Target (γ-glutamylcyclotransferase): MPSQIGNNVLKCLVFTFAVNACVASDVSTSSEISRNMSAKTMYFAFGSNLLTSRMHVMNPTAVRAGIGKLQDYQLDFVSYSKVWQGFAATVVPKEGSHVWGALWEIPTENIPELDKQEGVQANIYYPITVDVQMPDGKTIQARCYRQVGEVLEVNLQNLPDQRKPTPAYLNTMIEGAVESGLPTDYIEYMKKIPHNGSTVKPNLNFVYPKV

Starting minibinder (71 residues): MLTEEQKEEIERIVEEGKRQGKSVQEIYNAVVDELINVLSPDQIVEALDVVDGLLSDEELEEYEALIFGSP

The predicted pose of the binder on its target:
Amino acid sequence: MPSQIGNNVLKCLVFTFAVNACVASDVSTSSEISRNMSAKTMYFAFGSNLLTSRMHVMNPTAVRAGIGKLQDYQLDFVSYSKVWQGFAATVVPKEGSHVWGALWEIPTENIPELDKQEGVQANIYYPITVDVQMPDGKTIQARCYRQVGEVLEVNLQNLPDQRKPTPAYLNTMIEGAVESGLPTDYIEYMKKIPHNGSTVKPNLNFVYPKV
Amino acid sequence: MLTEEQKEEIERIVEEGKRQGKSVQEIYNAVVDELINVLSPDQIVEALDVVDGLLSDEELEEYEALIFGSP
């Protein structure tokens, strides 16, 4: 047991060091690291942060790093959002399902601000680390946020009207999916997610705050 | 319109949530989960307004500051 665990840890460390060594050996990378004093963290977004104008509200330094697939998870709507005045997106374990999302590169020193945007201190979402498959075949680890709350997993087509996302929220997710370049068949799947038809508008001061 | 019975149930859930140390979001979730099968979308907004009336100004202000720009 210890030797196999040690071997797996060594292999993971070699992969991690190889990636870091490549970054550290670049002259421009060395200057950037010195100026920033921090490493980068990969963030996987599947909701409104698919859209750059949403992502940059609280994290203007976030940089797109492609797209990826979170295997054995499914989109769900578990917790009510006072901001969107409807249910907001999460991911829940679901064997055989998947979630496509955007990958954002976040300076690690800015993770507290990302946690704040995700409402971690308000117990809205909590962080997990997931493996994300990129279209080129690479698998990377990324920070991802799940809603706090009891998961009552249901067929999305059978959600009570009250648990459905609002049209405004769903449209934001779809616009972000298009902007991110998620697969066309996944975008068509998102368009089929039922909404509650509500004309209640999101609180713009919280969704797109003006400074 | 919420019934008096629904309002009383909301008050009970809020009081129990506060006693258990639940966050504001967890209290909203508990109220919605209890009543979701009988409330329309507009009635959910009304129910959460009832919850807001049972929270202190400080609790509401703290919560709203933490959801600023949330997903």

The site on the target was formed largely by loops. It included the segment from Val78 to Ala89, the stretch from Lys116 to Tyr125, the helical residues Gln162 and Arg163, and a region around Phe206. The binder faced it with helices 2, 3 and 4 and a C-terminal loop. All structures, and all gains, losses and neutral effects described here, were computed rather than measured. Each variant was compared with its parent, the best design at that point.

The first variant combined Val32→Ala and Ile36→Met in helix 2 with Leu66→His in helix 4. Val32 had rested against target Phe87, Ile36 against target Gln162 and Arg163, and Leu66 against target Gln121 and Ala122. The predicted outcome was a gain in binding, and the variant became the parent. Ala32 still reached Phe87, Met36 lay against target Pro160 and Gln162, and His66 added a hydrogen bond to Gln121, which leucine's side chain cannot form. The pose also shifted: binder Asn29 gained a hydrogen bond to the backbone of target Tyr80, and binder Asp33 a salt bridge to Arg163. These polar contacts may have helped, but no single substitution could be credited.

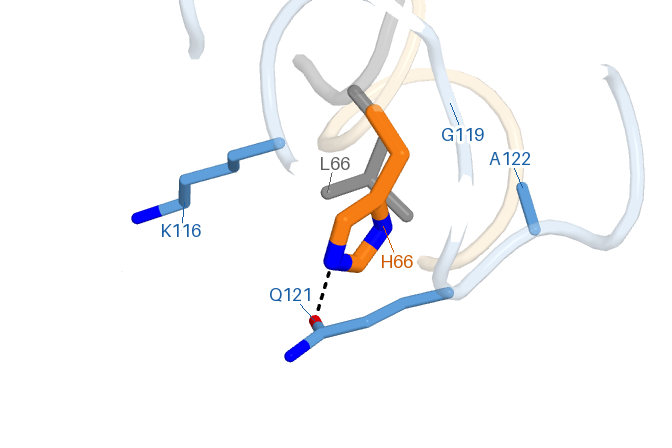
Leu66→His beside target Lys116, Gly119, Gln121 and Ala122, with the old side chain gray, the new one orange and target residues blue. Dashes in these pictures mark polar contacts in a single prediction; only those that persist from model to model count as bonds in the text.

Leu48→Met changed a helix 3 residue that lay against target Tyr80. According to the model, it likely enhanced binding, and it was carried forward. Met48 kept the contact, while binder Tyr28 also came to touch Tyr80 and binder Phe68 reached target Pro209. The flexible, unbranched methionine may have fitted the aromatic ring better and let its neighbors settle.

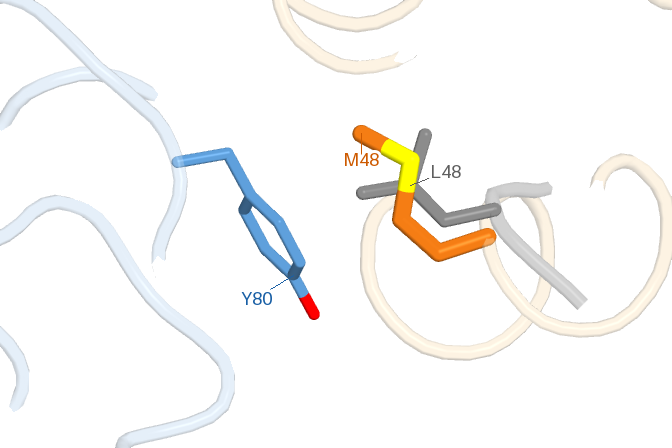
Leu48→Met beside target Tyr80.

Gln25→Phe and Asp33→Asn in helix 2 were combined with Phe68→Trp in the C-terminal loop. Gln25 had hydrogen-bonded to the backbone of target Tyr80 and touched Ile124, Asp33 had paired with target Arg163, and Phe68 had contacted target Met58 and Pro209. In the parent, this set appeared unfavorable to predicted binding and was dropped. Phe25 spread over target Ser79, Asn123, Ile124 and Val148, and Trp68 over a patch including target Arg54, Met58 and Phe206. However, the hydrogen bond from position 25 was gone, and Asn33 only grazed Arg163. The added bulk may not have compensated for the lost polar contacts.

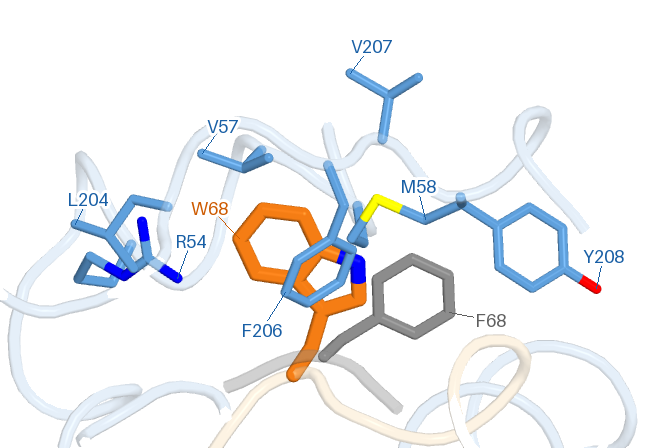
Phe68→Trp among target Arg54, Val57, Met58, Phe206 and Val207.

Pro41→Ala replaced a helix 3 residue that touched target Asn196. With alanine in place, predicted binding stayed level, and the parent was kept. Ala41 made the same contact, suggesting that it did not require the proline ring.

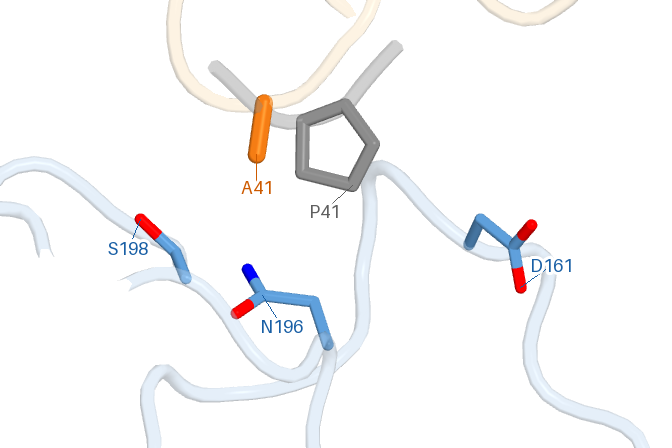
Pro41→Ala near target Asp161, Asn196 and Ser198.

Leu35→Met altered a helix 2 position with no persistent target contact. The computed outcome was no real change in binding, and the substitution was not retained. Met35 also stayed clear of the target, as might be expected of a conservative exchange outside the interface, although binder Ala32 gained a contact with target Gln162.

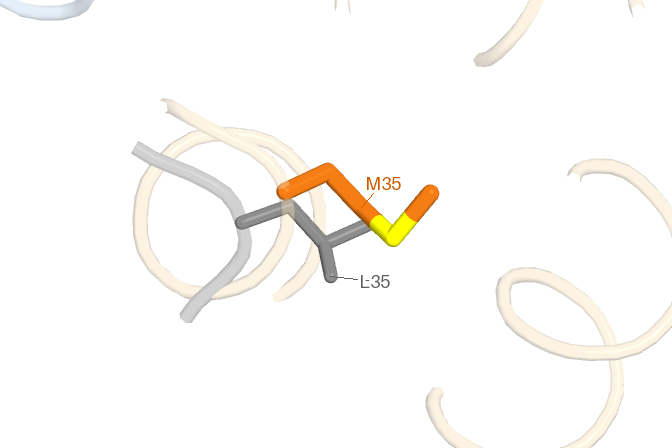
Leu35→Met, with no target residue close enough to be drawn.

The next variant carried Asn29→Pro in helix 2, Glu64→Lys in helix 4 and Pro71→Gly at the C terminus. Asn29 had hydrogen-bonded to target Ser79 and the Tyr80 backbone. Glu64 had formed a salt bridge with target Lys82 and touched Phe206, and Pro71 had rested on target Glu118 and Tyr125. The model indicated that the set likely diminished binding greatly, and it was rejected. The binder could not be placed reliably, so its contacts were unknown. Proline lacks asparagine's hydrogen-bonding amide and tends to disrupt helices, which made position 29 a plausible cause, though the charge reversal or a looser terminus could have contributed.

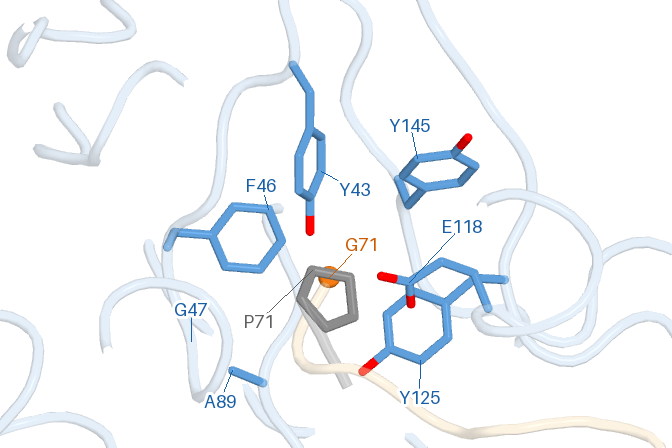
Pro71→Gly, shown with target Tyr43, Phe46, Glu118, Tyr125 and Tyr145.

Asp33→Asn was then tested alone, removing the charge that paired with target Arg163. It seemed inconsequential for predicted binding, and Asp33 was kept. Asn33 hydrogen-bonded to the same arginine, so the salt bridge appeared dispensable. The earlier loss with Phe25, Asn33 and Trp68 therefore probably involved one or both aromatic substitutions.

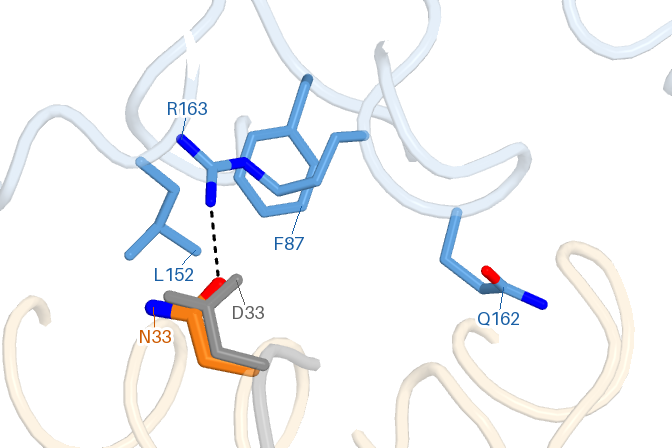
Asp33→Asn near target Phe87, Leu152, Gln162 and Arg163.

Pro71→Gln replaced the terminal residue that lay against target Glu118 and Tyr125. Computed binding held level with this substitution, which was not adopted. Gln71 hydrogen-bonded to target Tyr43 and touched Phe46 and Tyr125, while its backbone bonded to target Tyr125 and Tyr169. These bonds may have only repaid the cost of removing water from a polar side chain and ordering a flexible end.

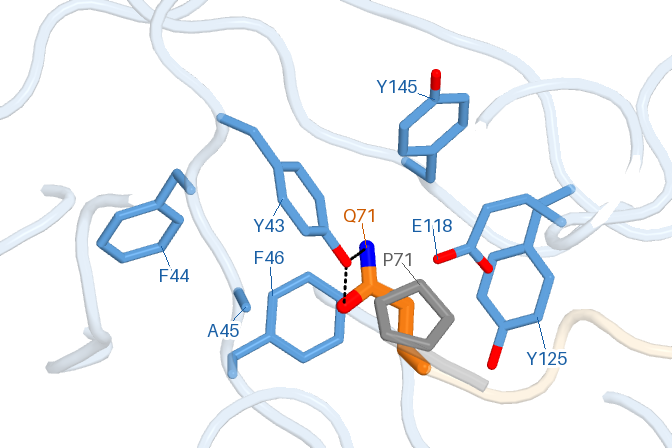
Pro71→Gln among target Tyr43, Phe46, Glu118, Tyr125 and Tyr145.

Glu64→Gln neutralized the helix 4 residue that paired with target Lys82 and touched Phe206. The predicted result was essentially unchanged binding, and the parent stood. Gln64 lost both contacts and touched target Pro209 instead, implying that this salt bridge contributed little.

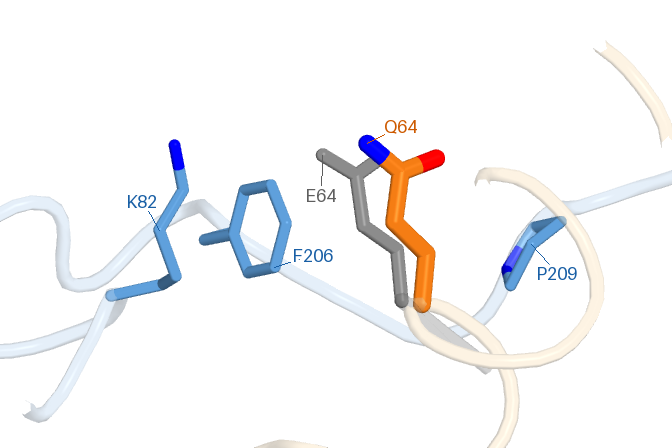
Glu64→Gln near target Lys82, Phe206 and Pro209.

Gln25→Glu put a charge on the helix 2 residue that bonded to the backbone of target Tyr80 and touched Ile124. By the model's estimate, it likely weakened binding, and it was discarded. Glu25 retained both contacts and also touched target Ser79, but binder Ile44 left Tyr80, and binder Glu64 and Ile67 left target Phe206. The local contacts did not explain the loss. One possibility was the cost of partly burying a carboxylate without a positive partner.

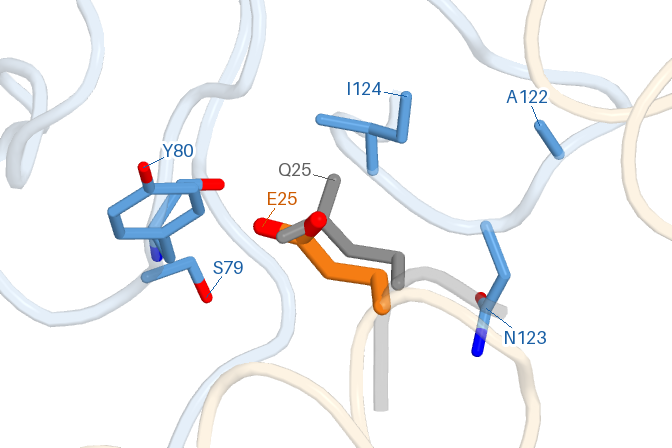
Gln25→Glu beside target Ser79, Tyr80, Asn123 and Ile124.

Pro71→Asn again changed the terminal residue next to target Glu118 and Tyr125. In the parent, it appeared neutral for predicted binding and was not carried forward. Asn71 touched target Gly47 and Tyr125 and bonded to the backbone of target Ser48 and Asn49, while its own backbone bonded to target Glu118 and Tyr169. As with glutamine, additional hydrogen bonds at the terminus brought no evident benefit.

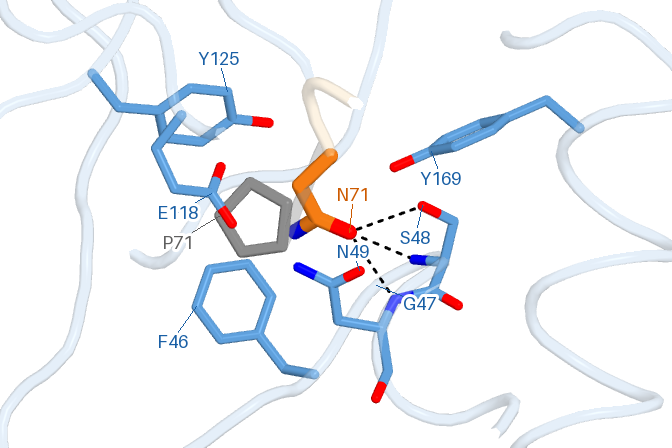
Pro71→Asn among target Gly47, Ser48, Asn49, Glu118, Tyr125 and Tyr169.

Gln25→Leu and Asn29→Trp in helix 2 were combined with Ser70→Leu in the C-terminal loop. Both amides had bonded to the backbone of target Tyr80, Asn29 also to Ser79, and the Ser70 backbone to target Ser48. With these substitutions in place, predicted binding fell sharply, and the variant was rejected. The model found no dependable arrangement of the complex. Loss of both amides facing Ser79 and Tyr80 was a likely reason, although crowding by Trp29 or Leu70 could not be excluded.

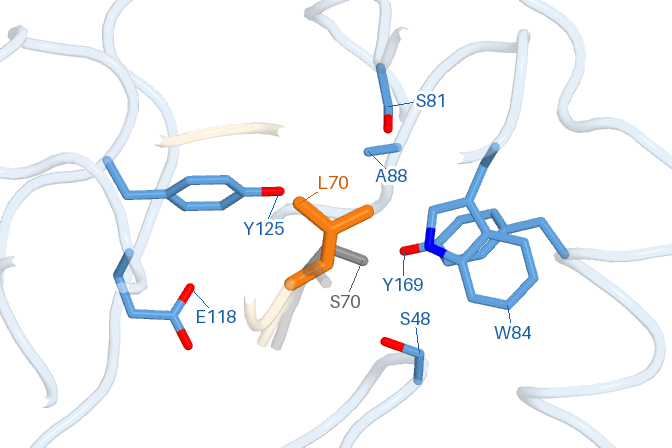
Ser70→Leu, shown with target Ser48, Trp84, Glu118, Tyr125 and Tyr169.

Met36→Gly removed the helix 2 side chain that lay against target Pro160 and Gln162. The computed outcome was improved binding, and this variant became the parent. Gly36 only brushed Gln162. Elsewhere, binder Met48 gained a contact with target Lys82, His66 with target Gly119 and Pro71 with target Tyr145, while contacts with target Val200 and Phe206, among others, were lost. Glycine usually destabilizes a helix, and the contacts gave no clear explanation, but removing bulk may have let the binder seat more closely elsewhere.

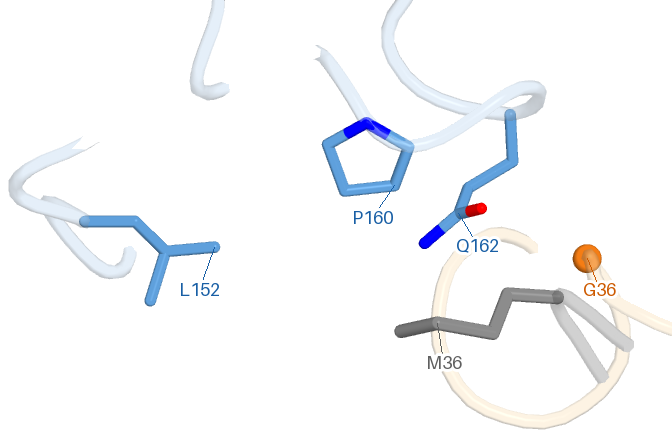
Met36→Gly near target Leu152, Pro160 and Gln162.

Gln25→Asn in helix 2 was combined with Ile67→Leu and Phe68→Leu in the C-terminal loop. Gln25 had contacted target Tyr80 and Ile124, Ile67 target Val83, and Phe68 target Met58, Gln117 and Phe206. From the model, the set likely had no net effect on binding, and the parent was kept. Asn25 preserved the glutamine's contacts and added a hydrogen bond to target Ser79. Leu67 moved to Ile124, and Leu68 retained only Phe206. Keeping a neutral amide at 25 and hydrophobic residues in the loop apparently sufficed, though opposing effects could have canceled.

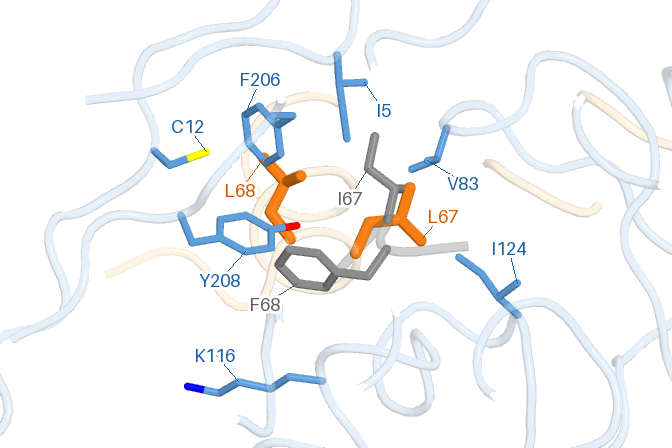
Ile67→Leu and Phe68→Leu, with the old binder laid onto the new pose, near target Val83, Ile124, Phe206 and Tyr208.

Another variant joined Gln25→Lys and Asn29→Leu in helix 2 with Phe68→Trp in the loop. The amides had bonded to the backbone of target Tyr80, Asn29 also to Ser79, and Phe68 had touched target Met58, Gln117 and Phe206. The combination appeared strongly unfavorable to predicted binding and was dropped. Lys25 still touched target Ile124 but bonded to the Val148 backbone instead. Leu29 turned to target Phe87 and Arg163, and Trp68 lay against target Arg54, Val57, Met58 and Val207. Neither helix 2 position now bonded to Ser79 or Tyr80, which again suggested that this loop anchored the binder.

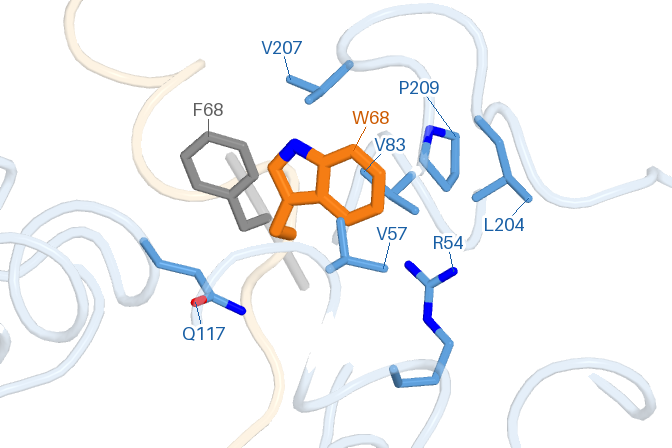
Phe68→Trp near target Arg54, Val57, Gln117, Val207 and Pro209.

Glu64→Arg in helix 4 was tested with Ile67→Phe and Gly69→Ser in the loop. In this parent, Glu64 had no lasting target contact, Ile67 touched target Val83, and Gly69 only skirted residues such as target Trp84 and Glu118. With these changes, predicted binding remained level, and none was retained. Arg64 lay against target Phe206, Phe67 reached target Val207, and Ser69 made only marginal contacts. Tolerance of arginine at 64 suggested that charge reversal was not the main cause of the earlier loss with Pro29, Lys64 and Gly71.

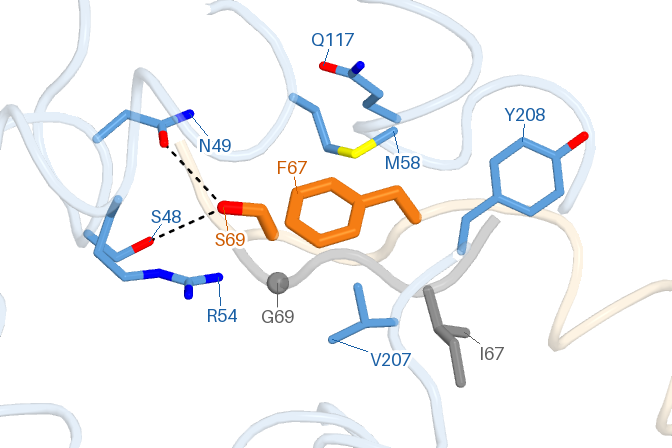
Ile67→Phe and Gly69→Ser near target Asn49, Arg54, Gln117 and Val207.

Tyr28→Glu and Asp33→Trp in helix 2 were combined with Phe68→Asn in the loop. Tyr28 had lain against target Tyr80 and Lys82. Asp33 had bonded to target Gln162 and Arg163, close to the like-charged Glu150, and Phe68 had touched target Met58, Gln117 and Phe206. The predicted outcome was a loss of binding, and the parent stood. Glu28 formed a salt bridge with Lys82 but left Tyr80. Trp33 covered target Leu152, Pro160, Gln162 and Arg163, and Asn68 hydrogen-bonded to target Asn49, Arg54 and Trp84. The new contacts may not have repaid the lost aromatic packing at 28 and 68, but the substitutions were not separated.

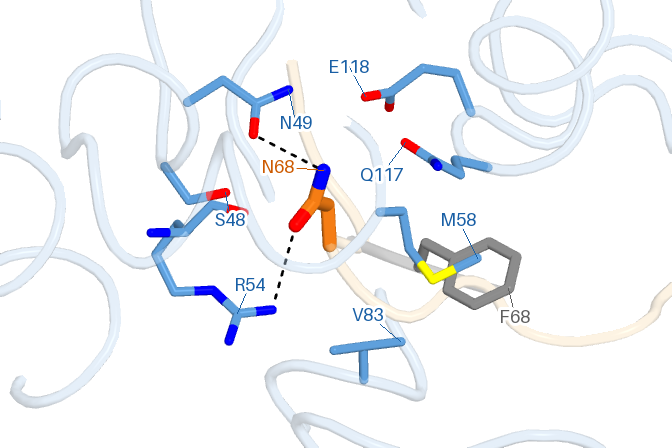
Phe68→Asn among target Asn49, Arg54, Met58, Val83 and Gln117.

The best design overall was the Met36→Gly variant, which differed from the start by Val32→Ala, Ile36→Gly, Leu48→Met and Leu66→His. Its predicted binding was far better than that of the starting design, and its interface was modelled with confidence.

Final minibinder: MLTEEQKEEIERIVEEGKRQGKSVQEIYNAVADELGNVLSPDQIVEAMDVVDGLLSDEELEEYEAHIFGSP

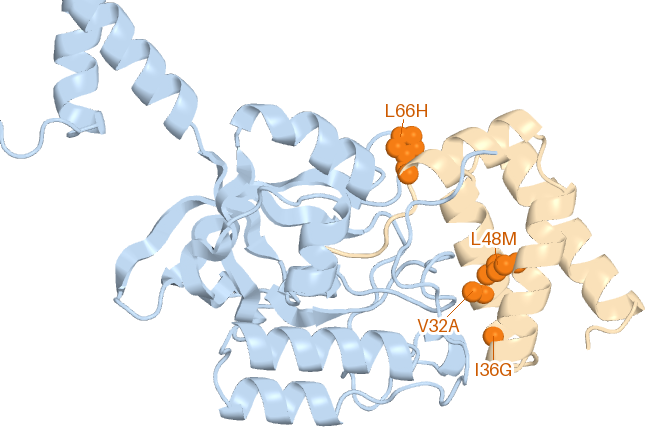
The final complex, with the target pale blue, the binder pale orange and side chains that differ from the start as orange spheres.

Overall, the predictions favored a binder anchored on target Ser79, Tyr80 and Lys82. Neutral amides suited this loop: glutamine or asparagine at binder position 25 and asparagine at 29. Every variant that replaced Asn29 fared far worse, although each carried other substitutions. Binder Tyr28, Ile44 and Met48 surrounded Tyr80, with methionine preferred to leucine at 48, and binder Asp52 paired with Lys82. Glycine was preferred to methionine at 36, while Ala32 and His66 were supported only as part of a combination. At 68, phenylalanine or leucine kept a hydrophobic contact with target Phe206, whereas tryptophan and asparagine appeared only in variants predicted to bind less well.

The predictions were indifferent to the single substitutions tested at 33, 35, 41, 64 and 71, so neither the salt bridges from 33 and 64 nor extra hydrogen bonds at the terminus seemed decisive. They disfavored a negative charge at 25 and combinations that replaced the amides at 25 or 29 with hydrophobic residues or proline, or that stripped the aromatic rings from 28 and 68 together.